Fitting a helical minibinder to pyruvate kinase

How do you cover a greasy patch of protein when charged side chains crowd its edges? This site on an Actinomycetes pyruvate kinase mixes isoleucine, leucine and valine, which favor burial, with arginine, lysine and aspartate, which need water or a polar partner. Our 64-residue binder meets it with two helices.

The target sequence: MPRTKRGVISYAARDIGERLDAKALVAFTQSGDTVRRLARLHTPLPLLAFTAWPEVRSQLAMTWGTETFIVPKMESTDGMIRQVDKSLLELGRYKRGDLVVIVAGAPPGTVGSTNLIHVHRIGEDDV

The starting binder: SFEEQMDALSRIAEAFVDRIVSLFKASTSSKTQRELLKLLASFAKAVIDTEEQLQKEEAEALAN

This is the structural model for those sequences.
Amino acid sequence: MPRTKRGVISYAARDIGERLDAKALVAFTQSGDTVRRLARLHTPLPLLAFTAWPEVRSQLAMTWGTETFIVPKMESTDGMIRQVDKSLLELGRYKRGDLVVIVAGAPPGTVGSTNLIHVHRIGEDDV
Amino acid sequence: SFEEQMDALSRIAEAFVDRIVSLFKASTSSKTQRELLKLLASFAKAVIDTEEQLQKEEAEALAN
Repeated sequence: MPRTKRGVISYAARDIGERLDAKALVAFTQSGDTVRRLARLHTPLPLLAFTAWPEVRSQLAMTWGTETFIVPKMESTDGMIRQVDKSLLELGRYKRGDLVVIVAGAPPGTVGSTNLIHVHRIGEDDV
Repeated sequence: SFEEQMDALSRIAEAFVDRIVSLFKASTSSKTQRELLKLLASFAKAVIDTEEQLQKEEAEALAN
């Protein structure tokens, strides 16, 4: 069996999403890095990239298997969750009660590439 | 070695996630389900951080 560097790296968001039958991976990104790392995993789950930065959206247009959306700059985890509910329900492909995995990248210049992982049930209050 | 550490991390992560997912699917309590999802998310972050640290240490070792 061929081993890839990604075969042993953390794909925990993907793995959790697949095992829980999540409907999507949603990544909030400032640089595109988190989205590119997830895209390299070639997950069968839809990968939705949310960014406030038009240049990041343009860069991600070259990335396989992703849909990229411009959203307002997020200031809190609760804001990210509300944005996911709003955006995914508006798309018409997602229902209340669907599980999604939300990830957000680390700020530029910080060690680590992921600042947040959250498993969210659309339309439900996680608090 | 780096490869052995990555293999061990992967096996531990798979076993933990599998067990927590089983508990989630067996649970009828929405409070318990919510706590299990929080636990999965925390564990996932820890695995990602550990993997990134191991990769950084390997890269630094090769640069020297």

The structures and outcomes here all come from computer predictions, with nothing measured at the bench. Each trial alters the best design so far, the incumbent, which is replaced only when a variant outranks it.

Trial 1. What is the net effect on binding of changing Glu51 to Val? Prediction: a large gain. On the binder's second helix, glutamate only grazes the target's Val8 and Ile9, whereas valine settles against its Thr4 and Val8. A compact nonpolar group probably suits this spot better than a charge. The pose also shifts, bringing the binder's Phe2, Met6 and Asp7 into contact with target Arg3. Val51 is carried forward.

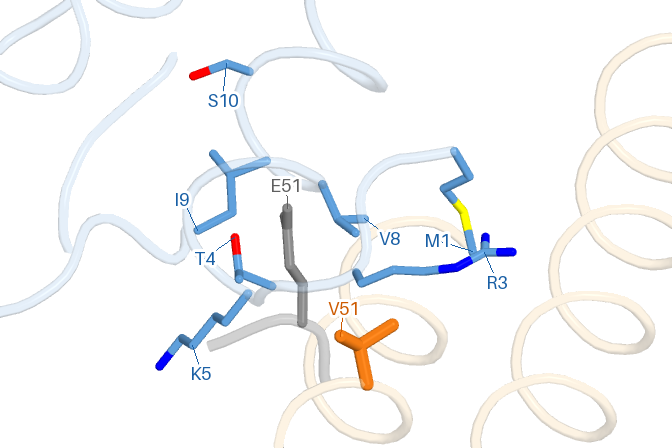
Glu51 to Val, with the old side chain gray, the new one orange, and target residues including Thr4, Val8 and Ile9 blue. Each close-up shows one of several predicted models, with close polar atoms joined by dashes; the text goes by what most predictions agree on, which may be fewer bonds.

Trial 2. Is Val17 to Asp with Val51 to Leu enhancing, neutral or detrimental for affinity? Prediction: strongly detrimental. In the incumbent, Val17 rests against target Arg19, and Val51 against target Thr4 and Val8. The variant yields no reliable pose, so contacts cannot explain the loss or assign it to either change.

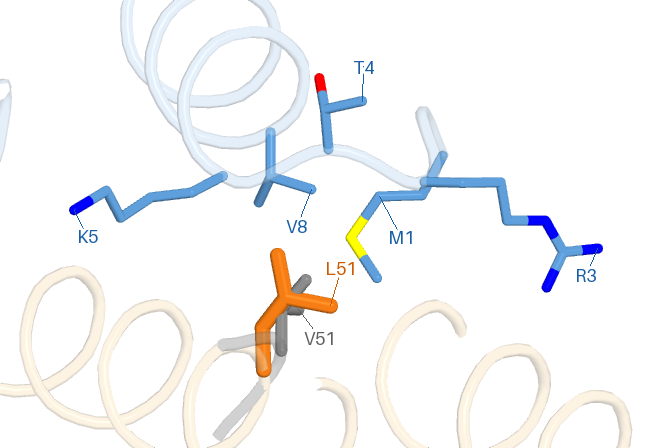
Val51 to Leu, near target Thr4, Lys5 and Val8.

Trial 3. Does the Val51 to Trp variant bind less well than the incumbent? Prediction: yes, far less well. Tryptophan touches the target's Lys5 and Val8 in place of Thr4 and Val8, while the binder's Phe2, Glu3 and Met6 lose target Arg3. The bulky ring may disturb how the whole binder sits.

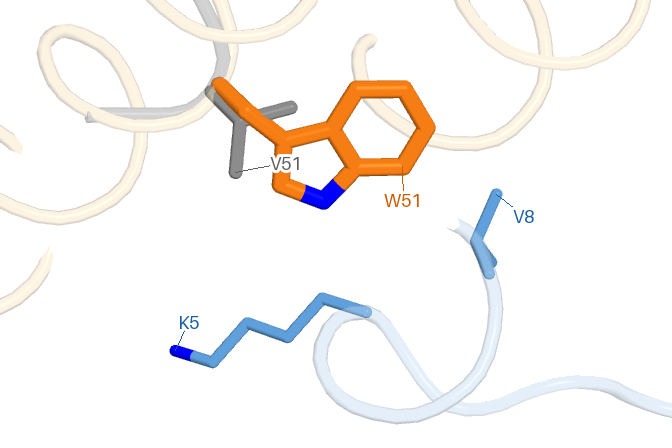
Val51 to Trp beside target Lys5 and Val8, with the old binder laid onto the new pose.

Trial 4. What do Ala13 to Tyr and Ala44 to Leu together do to binding? Prediction: a large net gain. On the first helix, Ala13 has no steady partner, but tyrosine lies against the target's Met1, Tyr11, Ala12 and Asp15, and hydrogen-bonds to that aspartate. On the second, leucine keeps alanine's contact with target Ile117 and adds Ile16. Binder Glu14 also gains a hydrogen bond to target Tyr11 and a salt bridge to Arg19, though it nears the like-charged Asp15. Both larger side chains plausibly fill empty space, but their shares cannot be separated. Both join the incumbent.

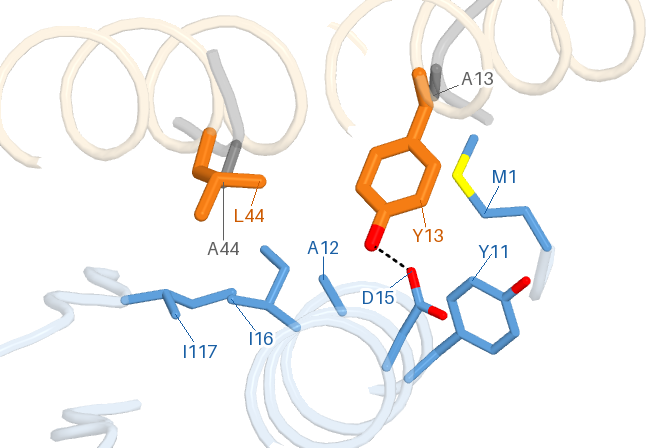
Ala13 to Tyr and Ala44 to Leu, with target Met1, Tyr11, Ala12, Asp15, Ile16 and Ile117.

Trial 5. How would you classify the effect on affinity of Asp18 to Ser with Gln55 to Glu? Prediction: neutral. Serine replaces a salt bridge to target Arg19 with a hydrogen bond. Glutamate, like glutamine, touches target Thr4 and hydrogen-bonds to the Lys5 backbone. Both positions keep their partners, which may explain the tie.

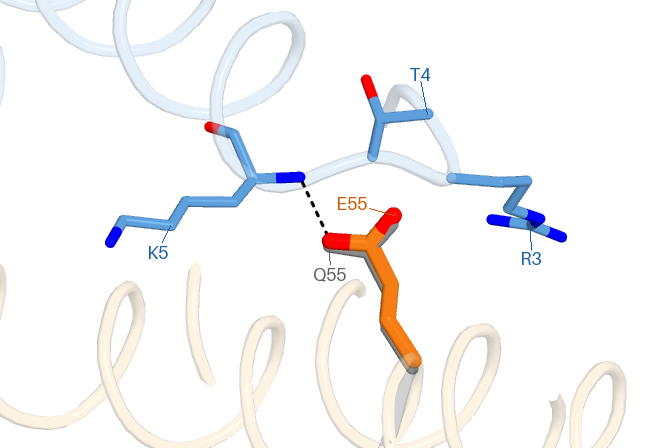
Gln55 to Glu, beside target Arg3, Thr4 and Lys5.

Trial 6. Does Asp18 to Ser alone weaken binding? Prediction: no, it binds about as well. The salt bridge to target Arg19 again becomes a hydrogen bond, and binder Glu14 loses its bond to target Tyr11. The charge at position 18 appears dispensable.

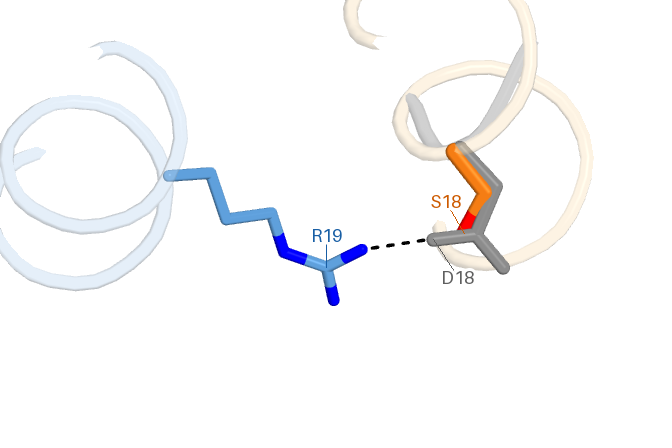
Asp18 to Ser, beside target Arg19.

Trial 7. What is the net effect of Ser10 to Ile with Lys38 to Asn? Prediction: essentially none. Either residue at position 10 touches target Met1. Asparagine hydrogen-bonds to the backbone of target Asp126, which lysine hardly reaches. Losses elsewhere, including binder Tyr13's contact with target Tyr11, may offset that bond.

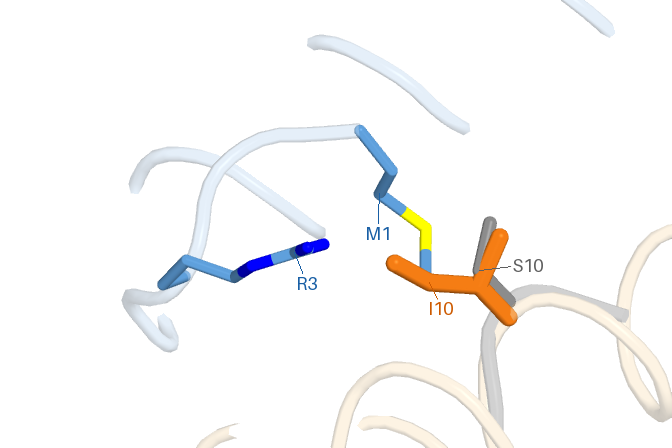
Ser10 to Ile, near target Met1 and Arg3.

Trial 8. Is Asp18 to Leu enhancing, neutral or detrimental? Prediction: neutral. Leucine gives up the salt bridge and only brushes target Arg19, suggesting that position 18 need not supply a polar partner at all.

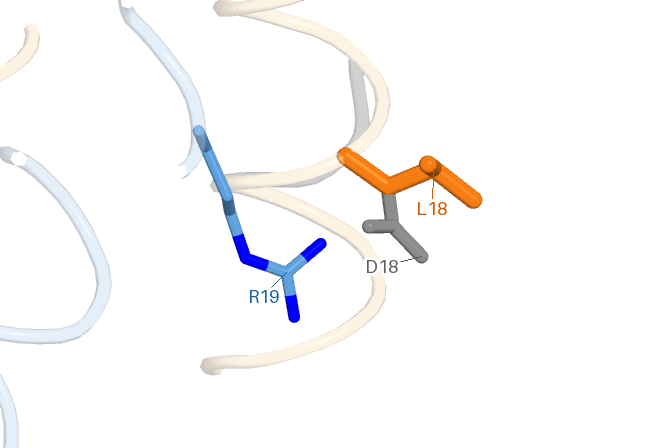
Asp18 to Leu, beside target Arg19.

Trial 9. Does a variant with Phe24 to Tyr and Leu37 to Ile bind less well? Prediction: yes, less well. The ring at position 24 keeps target Leu20, loses Leu99 and gains a hydrogen bond to Arg121. Position 37 still touches target Val119. Either the added hydroxyl or the different branching could upset the fit, and this pair alone cannot say which.

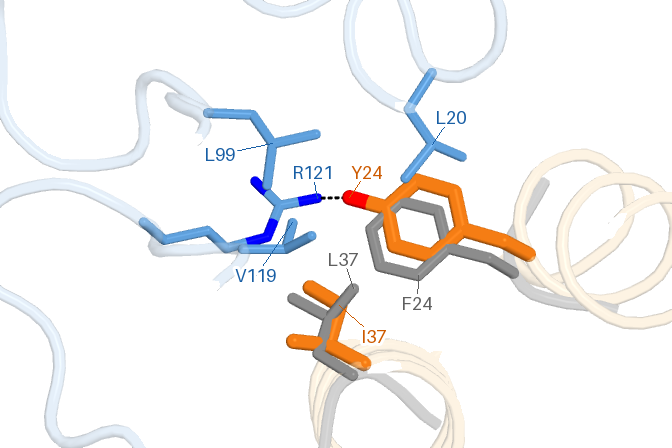
Phe24 to Tyr and Leu37 to Ile, among target Leu20, Leu99, Val119 and Arg121.

Trial 10. What happens to binding with Leu9 to Phe and Leu40 to Lys? Prediction: a large net loss. Position 9 still meets target Met1 and position 40 target Ile16, but binder Tyr13 no longer nestles against target Asp15, and binder Ile48 loses target Ile117. Pressing a charged lysine against isoleucine is the likelier cause, though it is not tested alone.

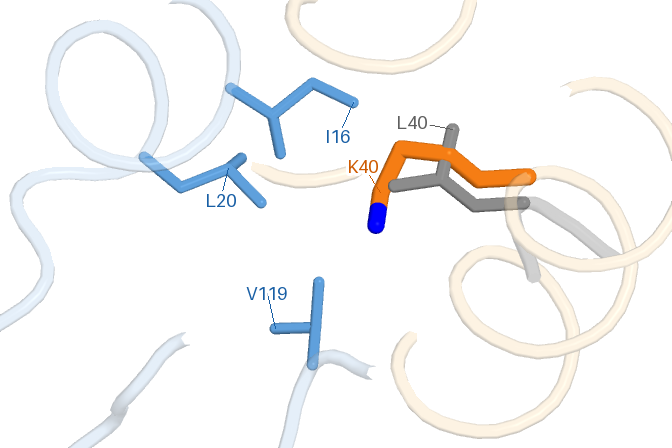
Leu40 to Lys, near target Ile16, Leu20 and Val119.

Trial 11. Does Leu9 to Glu raise affinity, lower it or leave it alone? Prediction: the effect is neutral. Glutamate keeps leucine's contact with target Met1, so this position seems to tolerate quite different chemistry.

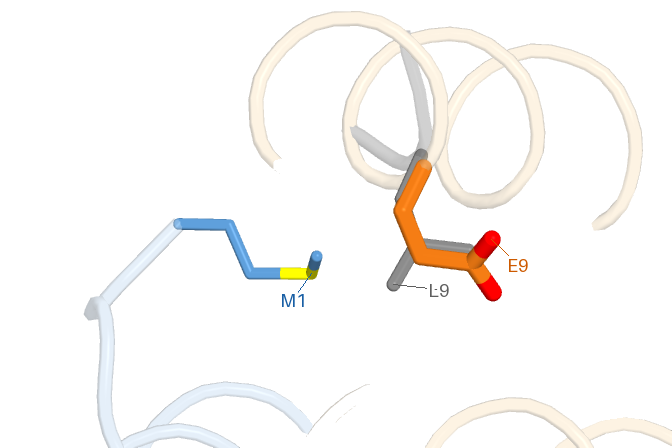
Leu9 to Glu, beside target Met1.

Trial 12. Is binding weaker with Phe24 to Tyr alone? Prediction: no, about the same. Here tyrosine keeps both of phenylalanine's partners, target Leu20 and Leu99. That points to Ile37, alone or in combination with the tyrosine, as the trouble in trial 9.

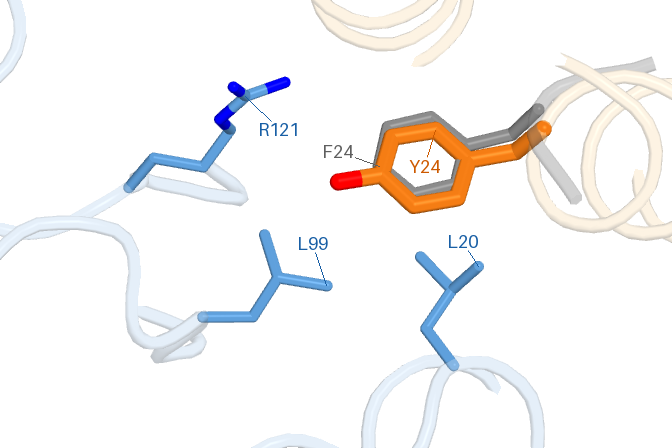
Phe24 to Tyr, with target Leu20, Leu99 and Arg121.

Trial 13. What is the net result of Glu14 to Asp with Val51 to Thr? Prediction: no real difference in binding. The shorter aspartate keeps the salt bridge to target Arg19, losing both the bond to Tyr11 and the close approach to Asp15. Threonine retains target Thr4 and Val8, though not Lys5, probably because its small, branched shape resembles valine's.

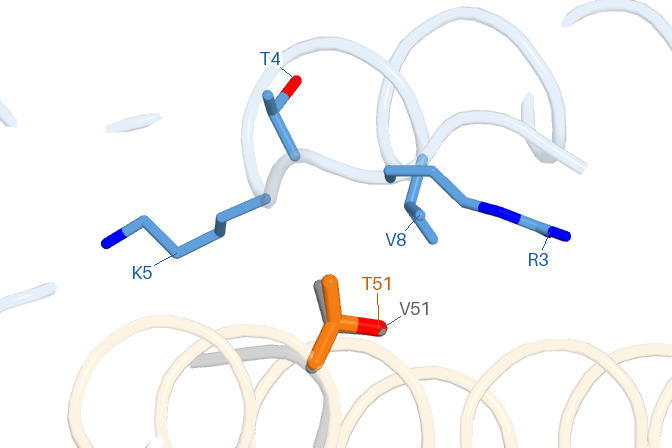
Val51 to Thr, near target Thr4, Lys5 and Val8.

Trial 14. Does Ile48 to Val count as enhancing, neutral or detrimental? Prediction: neutral. One carbon smaller, valine still meets the target's Lys5 and Ile9 but no longer reaches Ile117. A shorter nonpolar side chain apparently suffices.

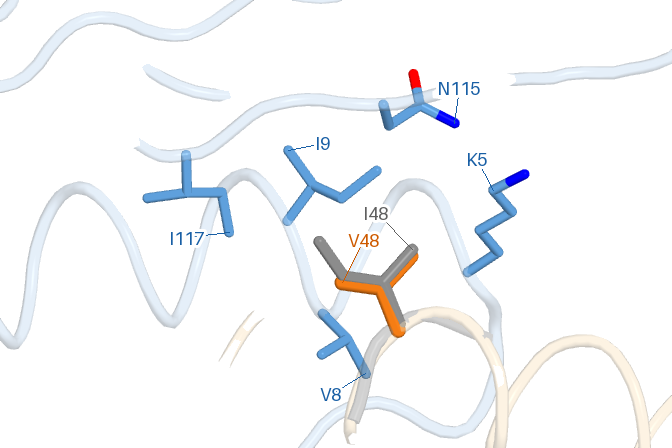
Ile48 to Val, with target Lys5, Ile9 and Ile117.

Trial 15. Do Gln33 to Arg and Leu37 to Ile make a weaker binder? Prediction: yes, a weaker one. Glutamine's hydrogen bond to target Arg121 gives way to two positive charges side by side, while Ile37 still touches target Val119. Repulsion is plausible, but Ile37 also appears in the losing pair of trial 9, so either change may contribute.

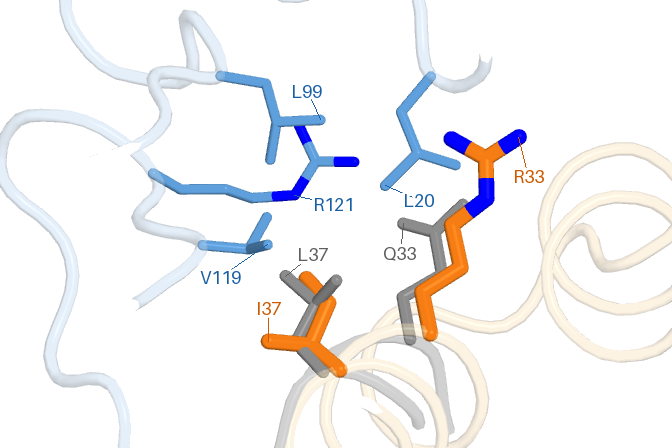
Gln33 to Arg and Leu37 to Ile, near target Val119 and Arg121.

Trial 16. On balance, how do Met6 to Val and Ile48 to Asp affect binding? Prediction: a net loss. Position 6 keeps target Arg3. Aspartate holds target Ile9 and hydrogen-bonds to Asn115 but gives up Lys5 and Ile117, and binder Val51 loses target Thr4 and Lys5. Since valine is tolerated at position 48, charge in a greasy spot is a reasonable suspect, though the change at position 6 is not cleared.

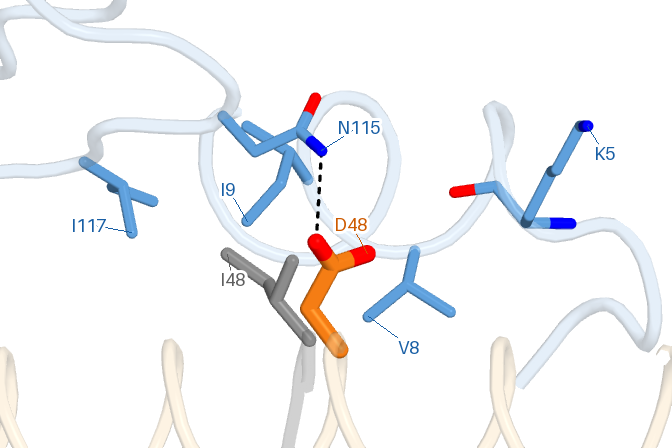
Ile48 to Asp, among target Lys5, Ile9, Asn115 and Ile117.

Trial 17. Is Glu14 to Arg helpful, neutral or harmful for affinity? Prediction: neutral. Glutamate pairs with target Arg19 and sits near the like-charged Asp15. Arginine does the reverse and keeps the hydrogen bond to target Tyr11. With both signs nearby, attraction and repulsion may simply trade places.

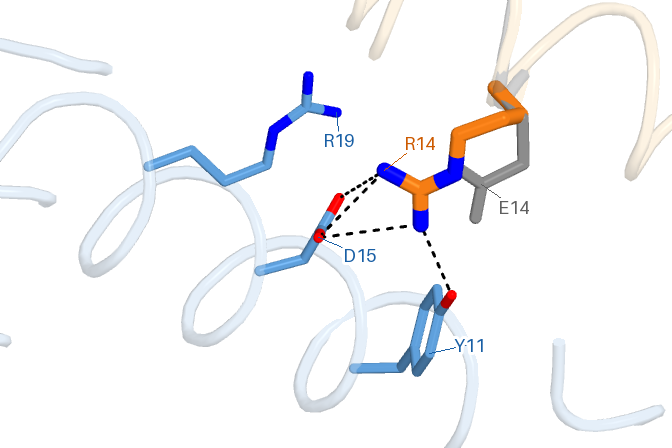
Glu14 to Arg, with target Tyr11, Asp15 and Arg19.

Trial 18. Does the Lys38 to Leu variant bind less well than the incumbent? Prediction: no, about as well. Lysine skims the target's Asp126 and Val127, and leucine its His118 and Asp126. Neither seems engaged enough to matter.

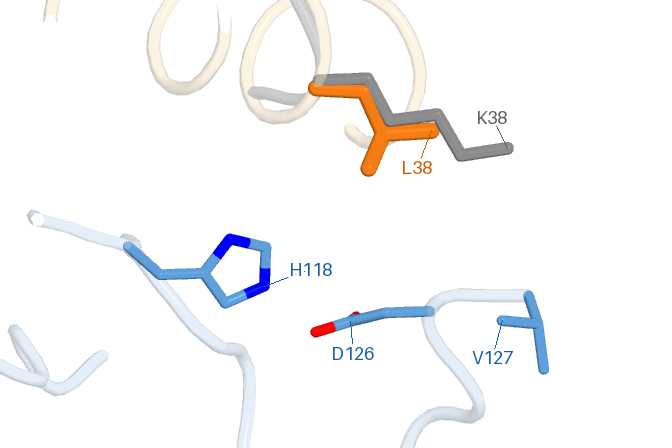
Lys38 to Leu, near target His118, Asp126 and Val127.

The best design overall is the incumbent from trial 4. It carries Glu51 to Val, Ala13 to Tyr and Ala44 to Leu, has a confidently modelled interface, and is predicted to bind far better than the start.

Its sequence: SFEEQMDALSRIYEAFVDRIVSLFKASTSSKTQRELLKLLASFLKAVIDTVEQLQKEEAEALAN

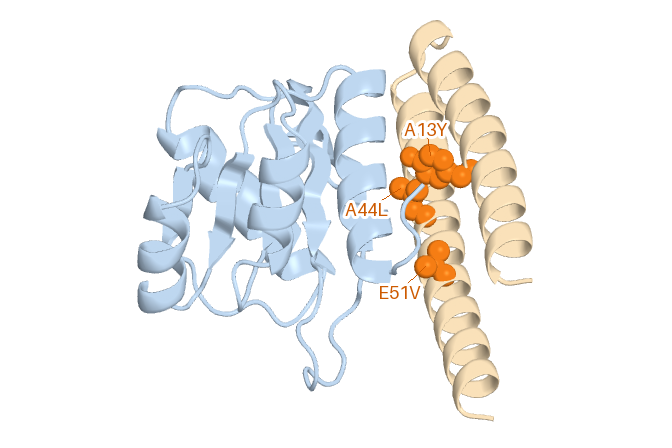
The final complex, with the target pale blue, the binder pale orange, and side chains that differ from the start as orange spheres.

So what does this target want? The predictions favor a small, branched side chain at binder position 51, against target Thr4 and Val8. They also favor the pairing of binder Tyr13, spanning target Met1, Tyr11, Ala12 and Asp15, with binder Leu44 on target Ile16 and Ile117. Around these, the favored binder keeps an aromatic ring at 24, valine at 17, leucines at 37 and 40, and isoleucine or valine at 48. Positions 9, 14, 18 and 38 are forgiving, and rearranging their charges brings no predicted gain.

The clearest things to avoid are glutamate and tryptophan at binder position 51. With less certainty, because the evidence comes from paired changes, the predictions also disfavor isoleucine at 37, arginine at 33 facing target Arg121, and charged side chains at 17, 40 and 48.